# Substitutions in a minibinder against ribosome-binding factor A

The starting design is an 83-residue minibinder that lays two helices against ribosome-binding factor A from Gammaproteobacteria. Every structure and effect on binding described here is computed rather than measured.

Target sequence: MPVTSDYPRSHRVADFIQRELAGLIRSEVKDPRVSPMLTISSVEVSRDLSVAKVYYSLMDSDEQPETQEALARASGFLRRQLARQMSTRSVPQLRFYYDDSAARGARMSALIATAIASNTTDSDEPADDEESIGGNARVPD

Starting binder sequence: DYYEERRKRYLKAKEKLKSFIEQFNENYDLLKQLEKVVEERKRRGKNGDFDEYLEFTVKENKRKLIALKKFIAKQEDIIKEYQ

Modelled complex:
């Protein structure tokens, strides 16, 4: 099977956007309605790389409506800033979605579970008998 | 109106304090779990793109906890003005 199934290009682009966009928002967006404590919870990039869904979280949920408007207004500017750093022909269109506290927790828990499930060595993982322990990494002998 | 604005500010600070403490406790627990997994992955020699993403996530969550501590302290100061 192609190695590309292990970490698709859309996931790599999403990871890059998540890392760069957090910094760009903190340093370049001057709109006071955007809290300096805004965080990017997750980015999902479409298979054709045309759209990036950007999930953001706020410490103070009361700020969500104004933040949403400010991010939408800044999206073209942020896309242009990303384009300068990506060296690609096209940068996905940015669409911002608020990530409430339950969704935030679920995303972090899923990430941890994925990290546990994939914490194996190549020599150890053809298929051991009991890999059903979700909350703990498989404990090899 | 001045006194009503102060009362509104006090009540809002109490609300925010409670919310920020809850957020801190939840994020702290999840961050500790993530740090454990990252360390175990390092012990098994994991050092790929996914592991770079995990380390970025640890760093961002540490920053979030530091910011939450500052917000908590700010709300505590506001509340003390009415002591």

Binder residues Leu30, Leu34, Val37, Phe50, Leu54 and Thr57 cover a target helix from Met108 to Ile116, and the binder's Arg41 hydrogen-bonds near its end. Binder Tyr53 and Phe56 meet another target helix around Gln18, while binder Phe20, Leu68 and Phe71 surround Met59 in a target loop.

Each substitution is made in the incumbent, the best binder so far, which is initially the starting design.

## Tyrosine in place of Arg63

Would swapping the incumbent for the Tyr63 design improve binding?

Prediction: No, it is a setback. Arg63 rests against target Arg26 despite their like charges, whereas tyrosine finds no lasting contact. The lost packing may outweigh any relief from repulsion, even with a new salt bridge from binder Lys46 to target Asp122.

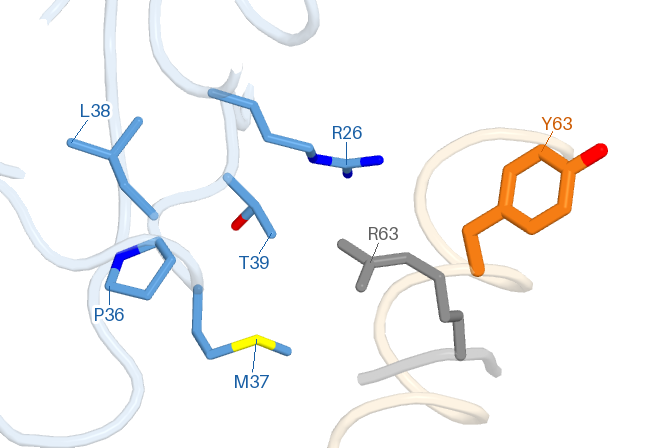
Tyrosine (orange) in place of Arg63 (gray), with target residues in blue, including Arg26 and Met37. In every panel, a dashed line is a polar contact in that particular model; the description keeps to bonds found in a majority of the models.

## Serine in place of Arg44

How does the Ser44 design bind compared with the incumbent?

Prediction: About equally, so the incumbent stays. Arg44 contacts target Asn119 and Thr120 and forms a salt bridge with target Asp124. Serine makes only a hydrogen bond to Asn119, suggesting that the longer reach adds little.

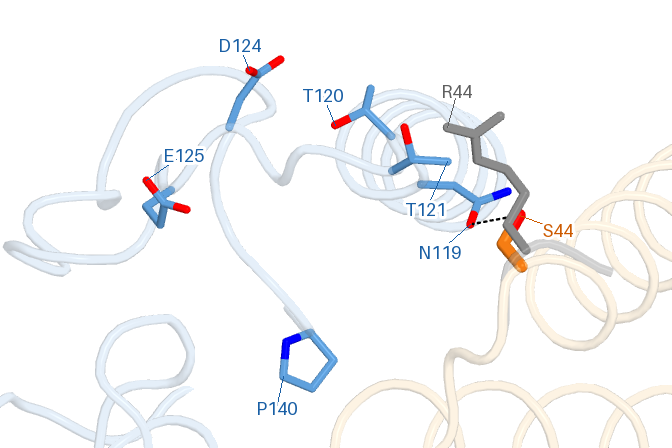
Serine in place of Arg44, with target Asn119, Thr120 and Asp124.

## Asparagine in place of Leu54

Can the Asn54 design be ordered without fear of losing binding?

Prediction: No, binding likely drops sharply. Leucine sits against target Leu111 and Ala115, which asparagine only grazes, and binder Arg41 loses its hold on Ala115 too. A polar amide probably suits this hydrophobic patch poorly.

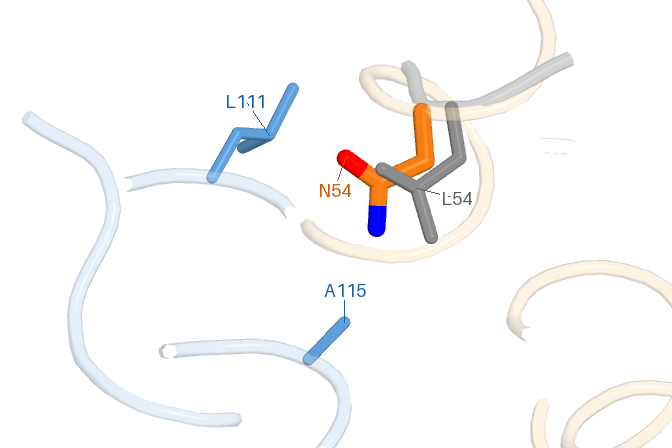
Asparagine in place of Leu54, with target Leu111 and Ala115.

## Threonine in place of Glu40

What does threonine at position 40 do to affinity?

Prediction: It leaves affinity about the same. Both side chains merely brush target Asn119. Changes elsewhere, including a new salt bridge from binder Glu52 to target Arg19, bring no net gain.

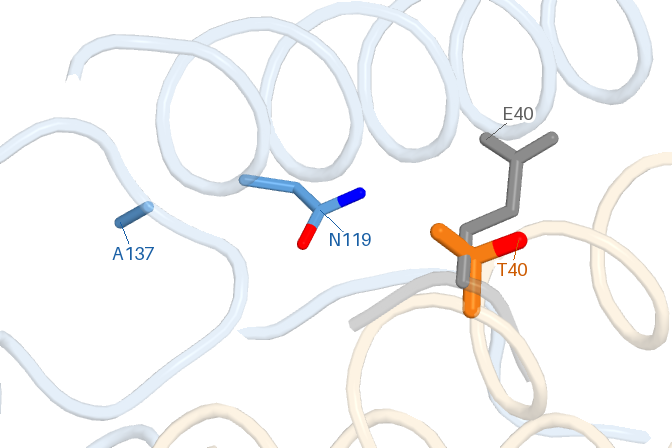
Threonine in place of Glu40, with target Asn119 and Ala137.

## Glycine in place of Lys46

Does the Gly46 design enhance binding?

Prediction: No, binding is essentially unaltered. Lys46, in a binder loop, leans on target Asn119. Glycine gives up that contact, which appears dispensable.

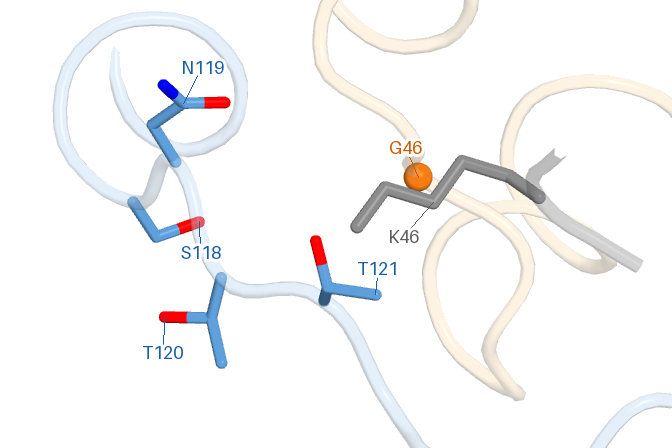
Glycine in place of Lys46, with target Ser118 through Thr121.

## Phenylalanine in place of Arg41

Would the Phe41 design be an improvement on the incumbent?

Prediction: No, it is a large setback. The ring preserves arginine's packing against target Ala115 and Asn119, but cannot make its hydrogen bonds to target Ser118 and the Ala115 backbone. Those bonds probably help anchor the binder's first helix.

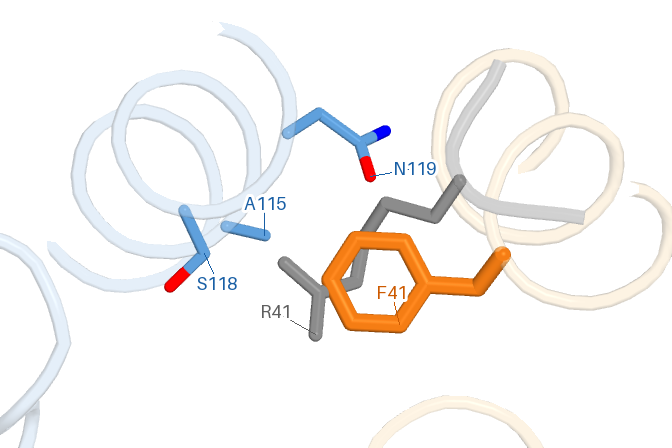
Phenylalanine in place of Arg41, with target Ala115, Ser118 and Asn119.

## Threonine in place of Ala67

How does binding of the Thr67 design compare with the incumbent's?

Prediction: It is much the same. Alanine scarcely reaches target Met37 and Met59, while the larger threonine settles against Met59. The added contact brings no evident benefit, and the starting design remains the incumbent.

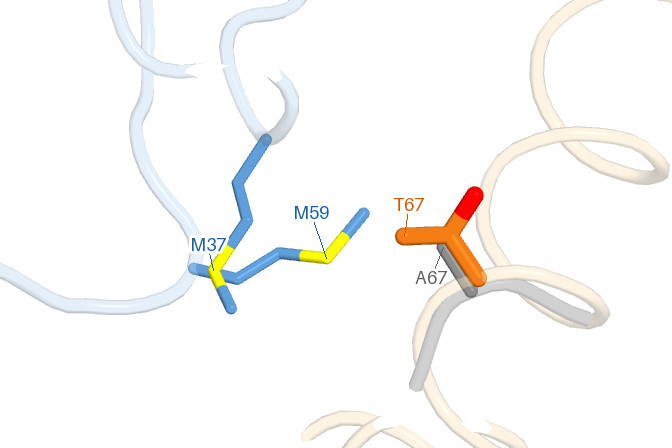
Threonine in place of Ala67, with target Met37 and Met59.

## Phenylalanine in place of Tyr53

Can the Phe53 design be chosen without sacrificing binding?

Prediction: Yes, binding should improve. Removing the hydroxyl costs a hydrogen bond to target Gln18, but the ring still lies against target Asp15, Gln18 and Leu111 and now meets Arg19 too. The bond may not have repaid the cost of taking the hydroxyl out of water. This design becomes the incumbent, carrying Phe53 forward.

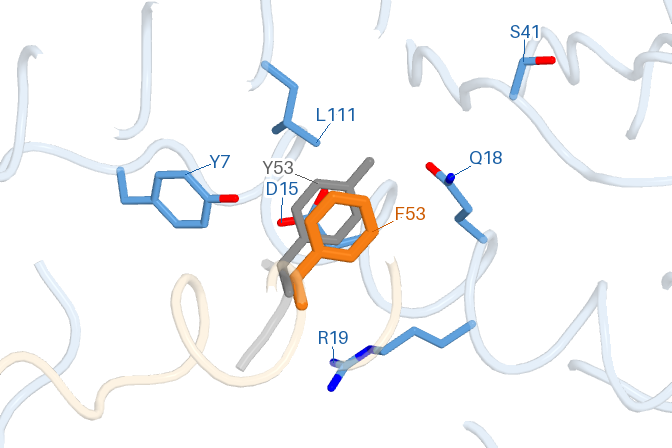
Phenylalanine in place of Tyr53, with target Asp15, Gln18, Arg19 and Leu111.

## Histidine in place of Arg41

What happens to affinity with histidine at position 41?

Prediction: It falls. Histidine keeps arginine's packing and its hydrogen bond to the target's Ala115 backbone, but bonds to target Asn119 instead of Ser118. Binder Arg44 also loses its bond to the Asn119 backbone. Retaining some hydrogen bonding may explain why histidine costs less than phenylalanine does here.

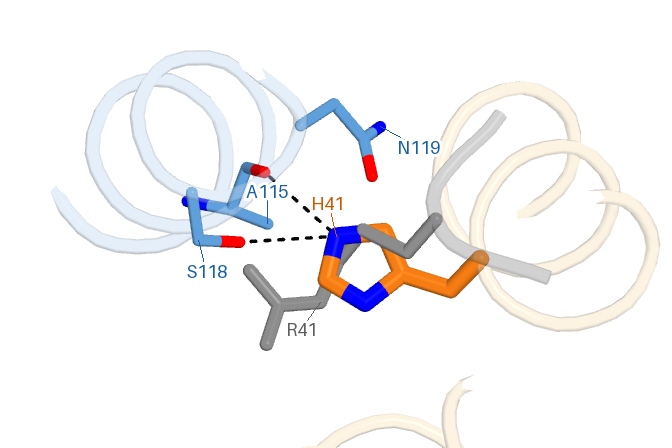
Histidine in place of Arg41, with the old binder laid onto the new pose beside target Ala115, Ser118 and Asn119.

## Phenylalanine in place of Glu26

Does the Phe26 design strengthen binding?

Prediction: No, binding holds about level. Glutamate hardly meets target Ser101, and the ring reaches target Gly105 instead. That contact seems to offer little, and the substitution is not kept.

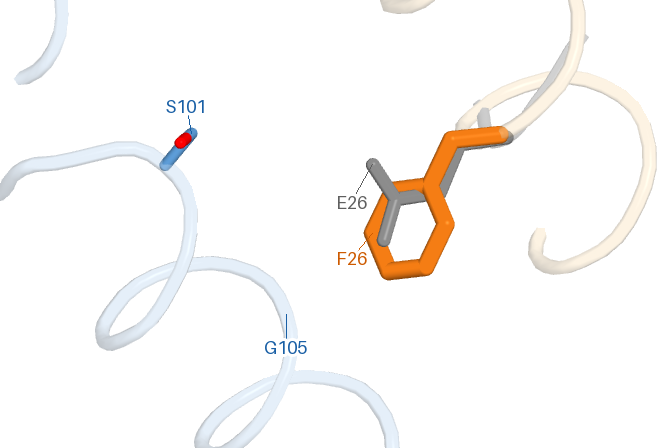
Phenylalanine in place of Glu26, with target Ser101 and Gly105.

## Valine in place of Phe50

Would trading the incumbent for the Val50 design help?

Prediction: No, binding is far weaker. Phenylalanine spans target Leu111 and Ala115, whereas valine holds no consistent contact. The binder shifts, and its Arg41 stops packing against Ala115. Valine is hydrophobic but apparently too short.

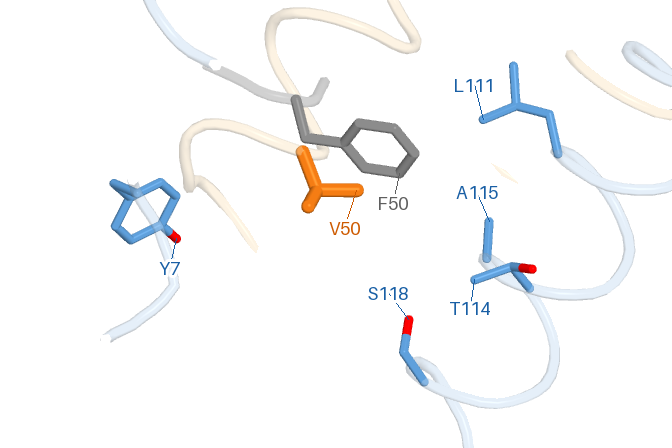
Valine in place of Phe50, with target Leu111, Thr114 and Ala115.

## Serine in place of Leu68

How well does the Ser68 design bind relative to the incumbent?

Prediction: It binds more weakly. Leucine presses against target Met59. With serine, the binder sits differently and this position only skims target Arg104, suggesting that the nonpolar contact helps set the binder's orientation.

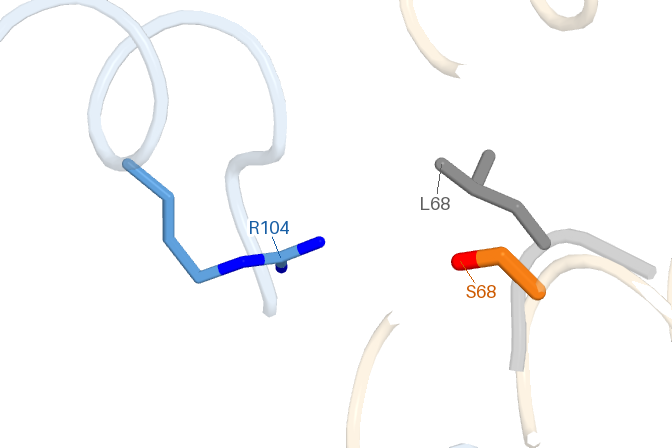
Serine in place of Leu68, with the old binder laid onto the new pose beside target Arg104.

## Tryptophan in place of Phe20

Can the Trp20 design be ordered with binding intact?

Prediction: No, a steep drop is expected. Both rings touch target Met59 and Asp60, so their contacts alone do not explain it. The binder shifts and its Lys16 loses a salt bridge to target Asp62, perhaps because the larger ring fits poorly.

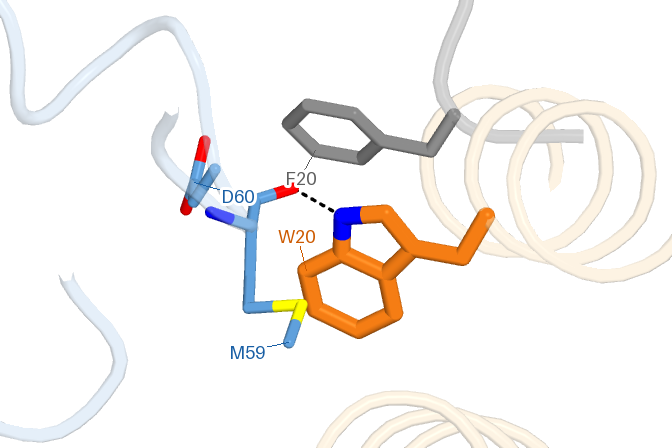
Tryptophan in place of Phe20, with target Met59 and Asp60.

## Tyrosine in place of Leu34

What does tyrosine at position 34 do to affinity?

Prediction: It reduces affinity greatly. Leucine nestles against target Met108 and Ile112. The tyrosine design cannot be placed reliably on the target, so crowding by the bulkier side chain is only a plausible guess.

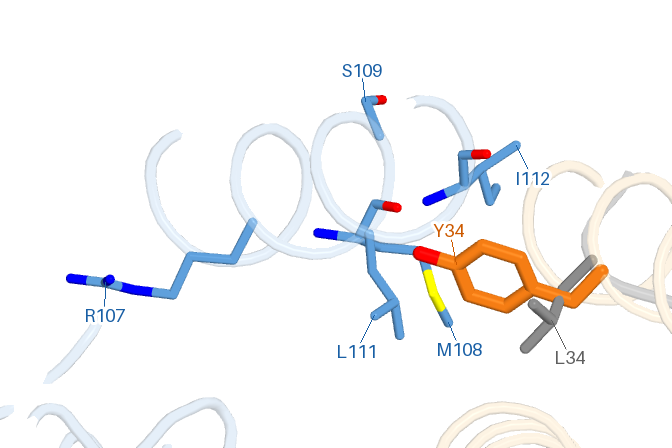
Tyrosine in place of Leu34, laid onto the earlier design's pose beside target Met108, Leu111 and Ile112.

## Leucine in place of Phe50

Does the Leu50 design enhance binding?

Prediction: No, it reduces binding. Leucine only brushes target Leu111 and Ala115, where the ring packs, and nearby Ser118. Binder Phe20 and Arg41 also lose packing against target Met59 and Ala115, respectively. The loss is milder than with valine, consistent with a need for reach.

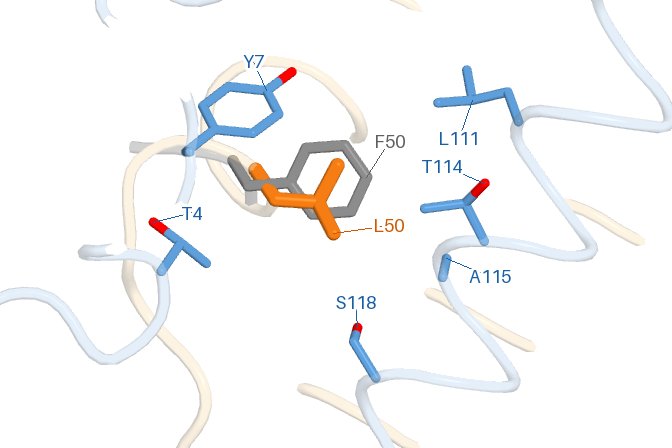
Leucine in place of Phe50, with target Leu111, Ala115 and Ser118.

## Tryptophan in place of Phe56

Would replacing the incumbent with the Trp56 design improve binding?

Prediction: Yes, it is an improvement. Tryptophan keeps phenylalanine's contacts with target Gln18 and Arg19 and extends to Ala22, a turn further along that helix. Binder Phe50 also gains contact with target Thr114. Broader coverage probably explains the gain, and this design becomes the incumbent.

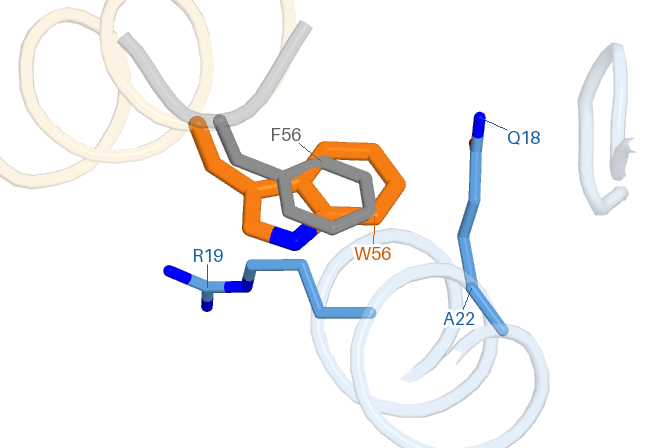
Tryptophan in place of Phe56, with target Gln18, Arg19 and Ala22.

## The resulting design

The best design overall has phenylalanine in place of Tyr53 and tryptophan in place of Phe56. It is predicted to bind better than the start, and its interface is modelled with confidence.

Final binder sequence: DYYEERRKRYLKAKEKLKSFIEQFNENYDLLKQLEKVVEERKRRGKNGDFDEFLEWTVKENKRKLIALKKFIAKQEDIIKEYQ

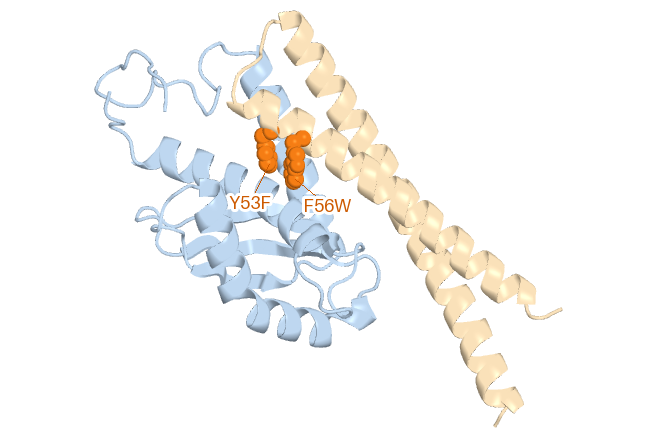
The final complex, with the target pale blue, the binder pale orange and the binder's Phe53 and Trp56 side chains as orange spheres.

## What this target wants from a binder

Along the target helix from Met108 to Asn119, the predictions favor well-fitted hydrophobic side chains: leucine at binder positions 34 and 54, and phenylalanine at 50. Beside them, they favor arginine at 41, hydrogen-bonded to target Ala115 and Ser118. Against the target helix from Asp15 to Ala22, they favor aromatic packing, with phenylalanine at binder position 53 and tryptophan at 56. They also favor keeping binder Phe20 and Leu68 against target Met59, and binder Arg63 against target Arg26.

In the binder, the predictions argue against extra bulk at 20 or 34, smaller side chains at 50, polar ones at 54 or 68, and rings at 41 or 63. Positions 26, 40, 44, 46 and 67 each tolerate the one substitution tried, without predicted gain.